# Nanobody substitutions against a Bacillaceae FixH family protein

The target was a FixH family protein from Bacillaceae, possibly a single domain of it: MRGLLTTILAFILLVGCSQEDGGNEVSLEMIDVTIDVEDEQQVGELFDLQTWVAQGDDKVEDAHEVLFELWKNGDRDNGEFHEAVHEKDGLYSAPVKVSEDGIYLLQAHVTARDMHVMPTQEIIVGAVSEEEREAFYEDRE

The starting design was a 115-residue nanobody: QVQLVESGGGLVQAGGSLRLSCAASGFPVAKFWIYWYRQAPGKEREWVAAIIDRISRTEYADSVKGRFTISRDNAKNTVYLQMNSLKPEDTAVYYCYVDLDGDYWGQGTQVTVSA

The predicted pose of the binder on its target:
């Protein structure tokens, strides 16, 4: 009688521990990759390229790769690649310095959870005329 | 004009191999990420592999790692997917894809793996 009750309690605890198994099983949600970089930056000053990676409420701290591609508008062939490191809570970052004024595009290439997701954001670096800004946005309708 | 044309699909028994080709025109394959995706009947399109030659980088979905190899021939402006140790679950239409000034997809090539 006493040994049977102990066995039942152990099984109850094991069942309780296994109830969280479904939370990390194949999710039907796409990973959500959100670039987090201020959209105006200074030439010659160090700043961080950053992105948050999540899947629903899950903070993805174990992405296989987070690679930033940064290029000046119209010159993607000469773009730079920056490998990010995980900081905390699904935030990935890489430091950069940009030496020329211009409108830049930043794409985060994220491989995680058997997915590859690639959001893009523009960044204004240094002195950029209102005319150049307007021309950029008209081309991207 | 940007175009992607896949070829090399077919019927193969489990454990067999196929080599897919993605012939590109209108842009140099070496300078950009080129992707393979696949879509099985009734399922969403899923990522398989990616390559960018300019920085010597390849990436693979876990389900194909070790079995599939992505490569390119810059002289022919073509990307390849070598598929070894094929399984019935690899049955799908395979697409190549590039993100340039928009999304560009090929027409797809059918791969069927019989038990």
């Amino acid at each position: 009688m006493r040994g049977l009750l102990t066995t039942i309690l152990a099984f109850i605890l094991l069942v309780g521990c296994s109830q969280e198994d479904g939370g990390n099983e194949v999710s039907l949600e796409m990973i959500d990759v959100t670039i987090d970089v201020e959209d105006e930056q200074q030439v010659g000053e160090l700043f961080d390229l950053q992105t948050w990676v999540a899947q629903g409420d899950d903070k993805v701290e174990d992405a296989h790769e987070v690679l930033f591609e940064l290029w000046k508008n119209g010159d993607r062939d000469n773009g730079e690649f920056h490998e990010a490191v995980h900081e905390k809570d699904g935030l990935y970052s890489a430091p950069v310095k940009v030496s020329e004024d211009g409108i830049y595009l930043l794409q985060a290439h994220v491989t995680a959870r058997d997915m590859h997701v690639m959001p893009t954001q523009e960044i204004i670096v240094g002195a950029v005329s209102e005319e150049e800004r307007e021309a950029f946005y008209e081309d991207r309708e | 004009q940007v175009q992607l044309v896949e070829s090399g699909g077919g019927l193969v028994q489990a454990g067999g191999s196929l080599r897919l080709s993605c012939a590109a025109s209108g842009f140099p394959v070496a300078k950009f990420w080129i992707y393979w995706y696949r879509q099985a009947p009734g399922k969403e399109r899923e990522w398989v592999a990616a390559i960018i030659d300019r920085i010597s980088r390849t990436e693979y979905a876990d389900s194909v790692k070790g079995r599939f190899t992505i490569s390119r021939d810059n002289a022919k402006n073509t990307v390849y997917l070598q598929m070894n140790s094929l399984k019935p679950e690899d049955t799908a239409v395979y697409y190549c894809y590039v993100d340039l000034d928009g999304d560009y997809w090929g027409q797809g090539t059918q791969v069927t793996v019989s038990a």

Structures and binding outcomes alike came from computation, and nothing was measured. Residues are numbered sequentially along each chain, without an antibody numbering scheme.

The nanobody sat across the target's strands and neighboring loops. In CDR1, Lys31 and Phe32 met the target's Asp77 and Arg76, while Trp33 and Tyr35 covered its Leu67, His109, His116 and Met118. CDR2 gathered around target Phe81 and Glu65, and Asp99 in CDR3 hydrogen-bonded to target Arg76 and Gln107. Framework Trp47 lay against the target's Thr111, Asp114, Met115 and His116. Each candidate was made from, and compared with, the best design so far, called the current lead.

1. The first candidate had phenylalanine in place of Trp33 in CDR1 and glutamine in place of Ile52 in CDR2. All told, it was predicted to bind more strongly. Phe33 gave up tryptophan's hydrogen bond to target His109, but still touched His109 and Leu67 and added Phe81. Gln52 rested on Phe81 as isoleucine had. The smaller ring may have fitted better, though neither substitution was tested alone. Both were carried forward.

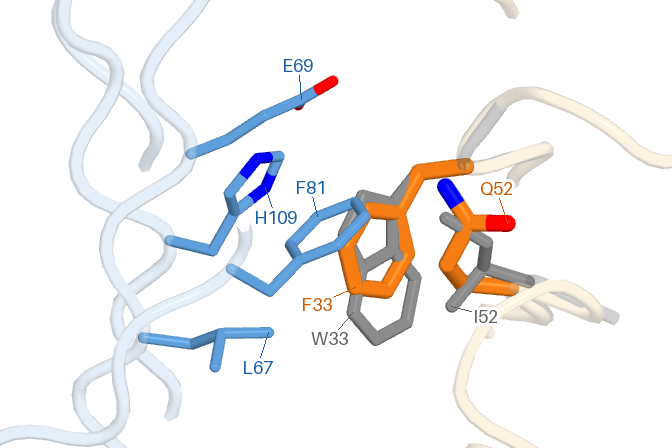
Phe33 and Gln52 replace Trp33 and Ile52 near target Leu67, Phe81 and His109, with old side chains gray, new ones orange and target residues blue. Dashes in these pictures mark polar contacts in a single prediction; the text counts only contacts that most of the models share.

2. Histidine in place of Arg54, in CDR2, seemed highly unfavorable to predicted binding. Arginine had lain against target Phe81 and hydrogen-bonded to the backbone of Gly79. The candidate could not be placed reliably, so its contacts were unknown, but histidine was plausibly too short to do both jobs. Arg54 stayed.

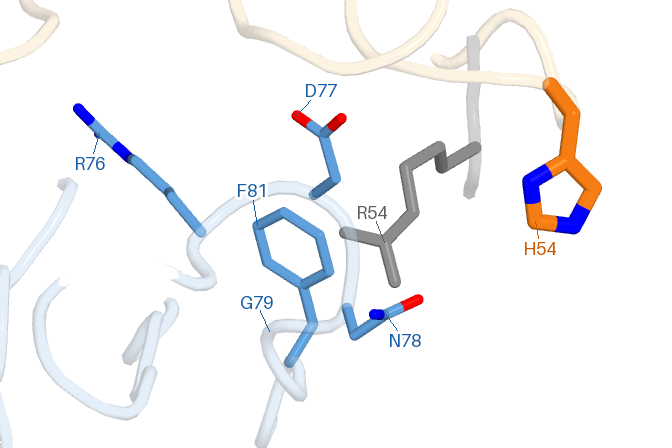
Histidine in place of Arg54, overlaid on the earlier pose near target Gly79 and Phe81.

3. With valine in place of Tyr35, in CDR1, the modelled complex appeared less stable. In the current lead, tyrosine hydrogen-bonded to target His109 and covered His116 and Met118. Valine reached only Met118, and a new hydrogen bond from the binder's Arg54 to the backbone of target Asp77 evidently did not compensate. Losing the ring's broad surface was the likely cost, and valine was dropped.

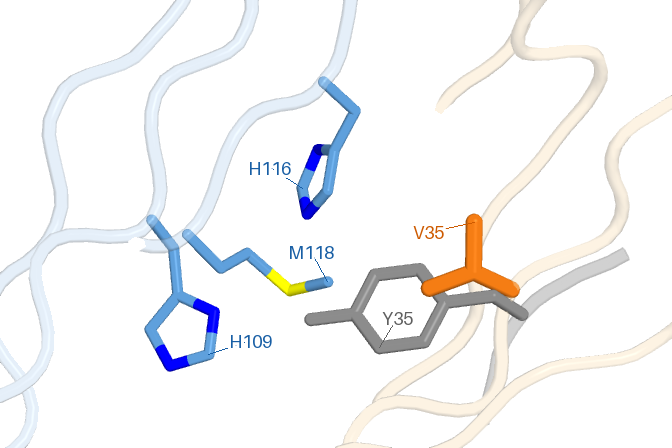
Valine in place of Tyr35, beside target His109, His116 and Met118.

4. The computed outcome of glutamate in place of Asp99, in CDR3, was a loss. Aspartate had hydrogen-bonded to target Gln107 and made a backbone hydrogen bond with Arg76. Glutamate kept the charge but gave no dependable pose, suggesting that its extra carbon upset the spacing. Asp99 remained.

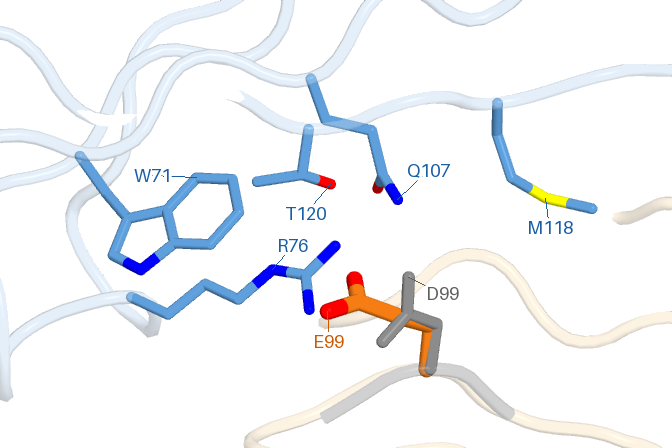
Glutamate in place of Asp99, overlaid on the earlier pose near target Arg76 and Gln107.

5. This candidate carried four CDR2 substitutions: alanine in place of Gln52, histidine in place of Arg54, asparagine in place of Arg57 and arginine in place of Glu59. Predicted binding worsened sharply, and the pose was uncertain. The first two positions had contacted target Phe81, Arg57 had formed salt bridges with Glu65 and Glu83, and Glu59 had sat near Glu65. His54 had already been costly alone, so the other three could not be judged. None was kept.

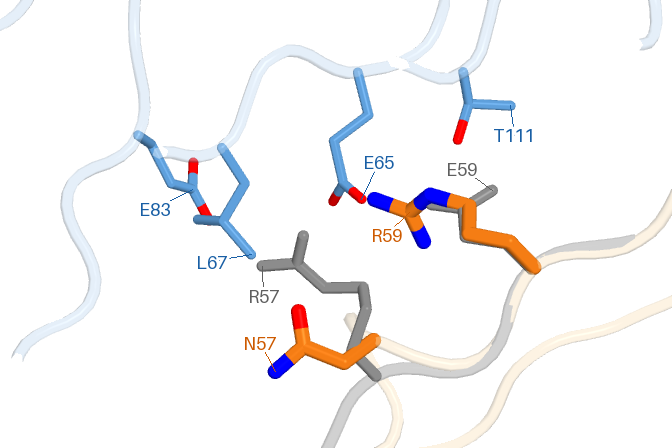
Arginine in place of Glu59 and asparagine in place of Arg57, overlaid on the earlier pose near target Glu65, Glu83 and Thr111.

6. All told, the candidate with arginine in place of Phe33 was expected to bind far more weakly. The phenyl ring had sat among target Leu67, Phe81 and His109. No convincing pose emerged with arginine, whose charged tip was probably hard to bury in that largely nonpolar patch. Phe33 was retained.

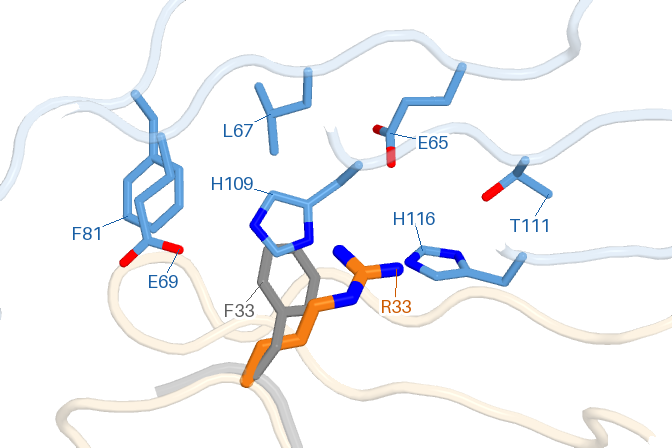
Arginine in place of Phe33, overlaid on the earlier pose among target Leu67, Phe81 and His109.

7. Lysine in place of Glu59 appeared strongly unfavorable to modelled binding. The binder's glutamate lay close to target Glu65, so reversing its charge might have been expected to relieve repulsion. Instead the candidate had no reliable placement, a result the contacts did not explain. Glu59 stayed.

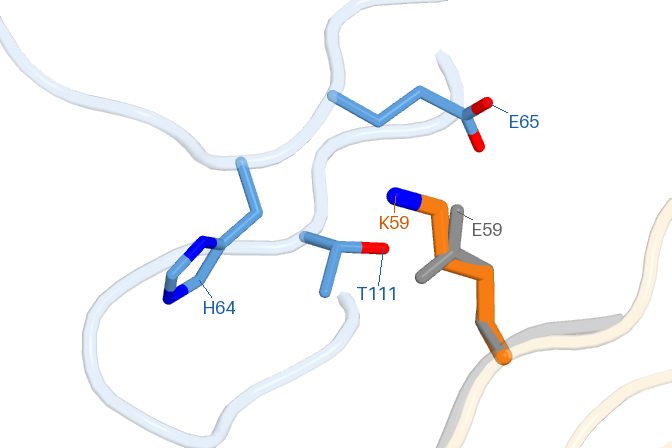
Lysine in place of Glu59, overlaid on the earlier pose near target His64, Glu65 and Thr111.

8. Carrying arginine in place of Ile55 and lysine in place of Arg57, both in CDR2, the predicted complex looked much less stable. Ile55 had rested on target Phe81, while Arg57 had paired with Glu65 and Glu83. A charge replacing a nonpolar contact was a plausible culprit, but the pose was unresolved and the two effects could not be separated. Both substitutions were discarded.

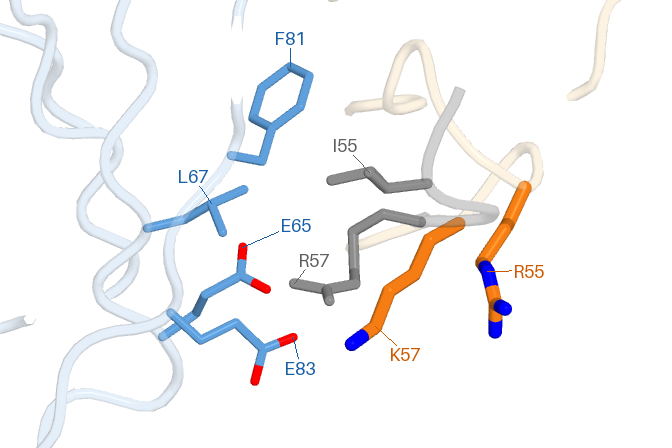
Arginine in place of Ile55 and lysine in place of Arg57, overlaid on the earlier pose near target Glu65, Phe81 and Glu83.

9. Asparagine in place of Lys31, in CDR1, brought a large loss in predicted engagement. Lysine had only grazed target Asp77, yet the candidate found no trustworthy pose. Attraction between the opposite charges may have mattered, although so light a contact hardly explained the size of the loss. Lys31 remained.

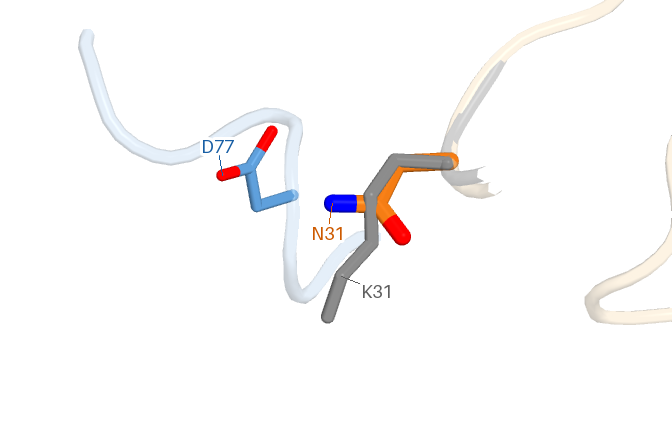
Asparagine in place of Lys31, overlaid on the earlier pose beside target Asp77.

10. With valine in place of Ile55, computed binding worsened greatly. Isoleucine had pressed against target Phe81, whereas the valine candidate could not be positioned with confidence. Valine is also branched and nonpolar but has one carbon fewer, which suggested that reach mattered here. Ile55 was kept.

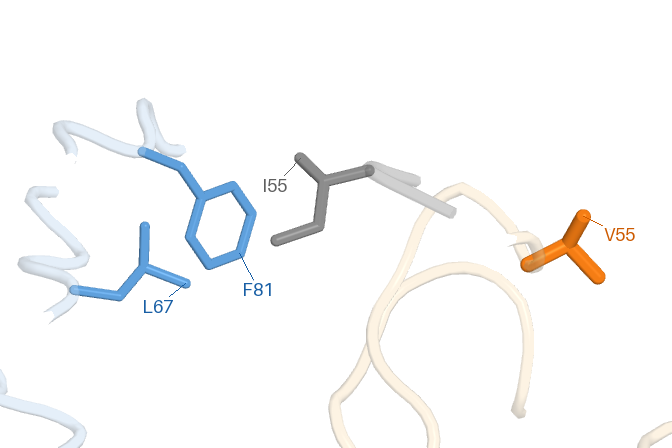
Valine in place of Ile55, overlaid on the earlier pose near target Leu67 and Phe81.

11. This candidate had threonine in place of Pro28, phenylalanine in place of Val29 and tyrosine in place of Phe32, all in CDR1, plus leucine in place of Arg57 in CDR2. Overall, it was predicted to bind more strongly. Thr28 hydrogen-bonded to target Asp77, where proline had made no steady contact. Tyr32 preserved the ring's contact with Arg76 and added hydrogen bonds to Asp77, including its backbone. Position 29 had no consistent target contact before or after. Leu57 still touched Glu65 but gave up both salt bridges, while the binder's Ile55 gained target Leu67 and its Glu59 gained Thr111. The hydroxyls around Asp77 offered a plausible explanation, though no substitution was isolated. All four entered the current lead.

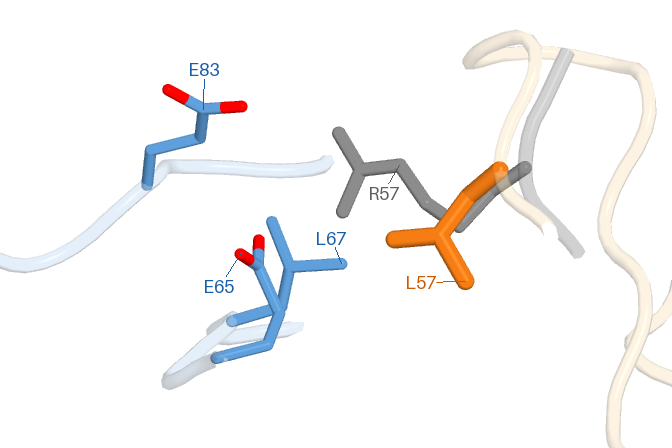
Leucine in place of Arg57, near target Glu65, Leu67 and Glu83.

12. Methionine in place of Ile34, in CDR1, seemed favorable to predicted binding. Neither residue touched the target steadily, so the contacts offered no explanation. This position usually points into a nanobody's core, where methionine might have adjusted the support for its neighbors at 33 and 35. Met34 was carried forward.

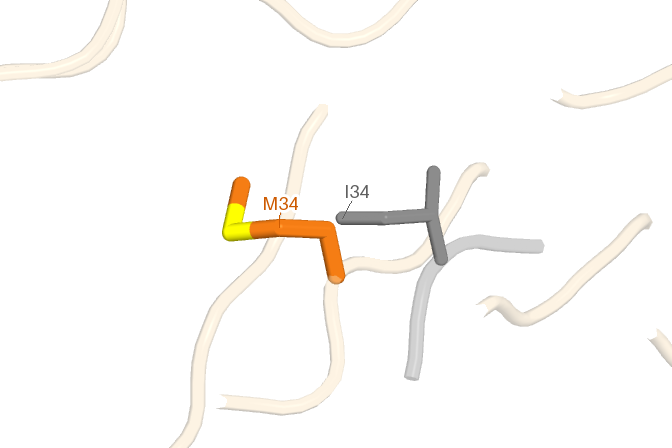
Methionine in place of Ile34, with no target residue close enough to be drawn.

13. With isoleucine in place of Phe33, the modelled complex appeared far less stable. Phenylalanine had spanned target Leu67, Phe81 and His109, and isoleucine yielded no credible pose. Together with the arginine result, this suggested that the patch needed a flat aromatic face and that nonpolar character alone was insufficient. Phe33 stayed.

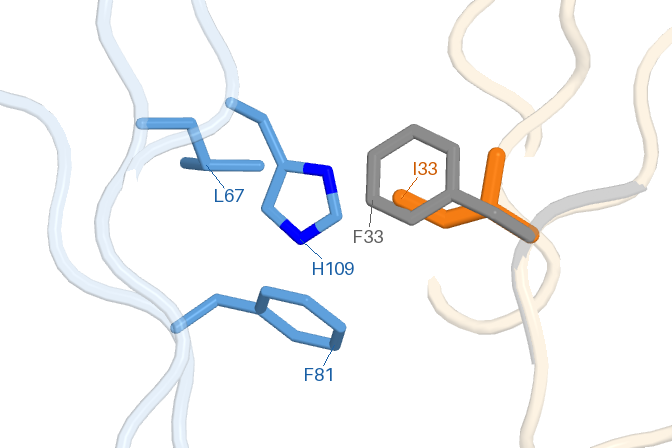
Isoleucine in place of Phe33, overlaid on the earlier pose among target Leu67, Phe81 and His109.

14. The predicted outcome of phenylalanine in place of Tyr35 was an improvement. Removing the hydroxyl ended the hydrogen bond to target His109, but the ring still covered His116 and Met118. Set beside the valine result, this implied that the ring was the useful part, and the hydrogen bond may not have repaid the cost of burying a polar group. Phe35 joined the current lead.

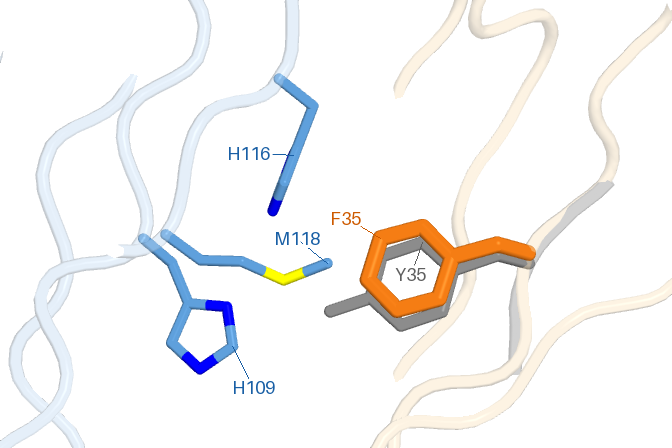
Phenylalanine in place of Tyr35, beside target His109, His116 and Met118.

15. With glutamate in place of Tyr32, computed binding worsened severely. Tyrosine's contact with target Arg76 and its hydrogen bonds to Asp77 gave way to a negative charge beside Asp77. The binder also lost the hydrogen bond from Thr28 to Asp77 and a salt bridge from Asp101, in CDR3, to Arg76. Repulsion and the missing ring probably unsettled the grip on this whole loop. Tyr32 was retained.

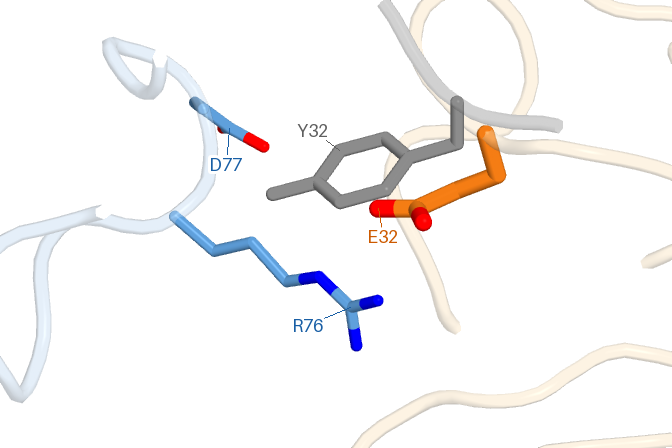
Glutamate in place of Tyr32, beside target Arg76 and Asp77.

The best design overall was candidate 14, which had a confidently modelled interface and far better predicted binding than the start. It carried Thr28, Phe29, Tyr32, Phe33, Met34, Phe35, Gln52 and Leu57.

Its sequence was: QVQLVESGGGLVQAGGSLRLSCAASGFTFAKYFMFWYRQAPGKEREWVAAIQDRISLTEYADSVKGRFTISRDNAKNTVYLQMNSLKPEDTAVYYCYVDLDGDYWGQGTQVTVSA

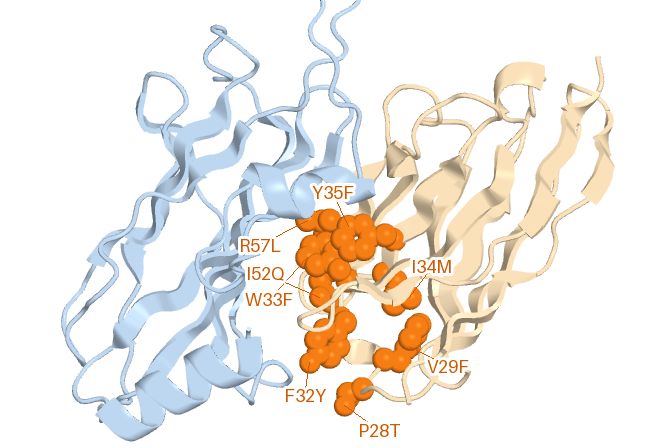
The whole final complex, with the target pale blue, the binder pale orange and side chains that differ from the start as orange spheres.

The predictions favored a binder that laid aromatic rings across the target's face: Phe33 among target Leu67, Phe81 and His109, and Phe35 over His116 and Met118. Around target Phe81, they favored the long Arg54, which also reached the Gly79 backbone, and the nonpolar Ile55. Methionine was preferred at binder position 34, apparently for indirect reasons. Framework Trp47 remained a broad contact but was never varied.

At the target's Arg76 and Asp77 loop, the favored designs supplied polar partners. Thr28, Tyr32 and the positive Lys31 faced Asp77, while Asp99 and Asp101 paired with Arg76. Salt bridges from binder position 57 appeared dispensable, at least alongside the CDR1 substitutions.

The predictions argued against replacing the rings at binder positions 33 and 35 with nonaromatic residues, shortening the side chains at 31, 54 or 55, lengthening Asp99, putting an acid at 32, or reversing Glu59 to lysine merely because an acidic target residue lay nearby.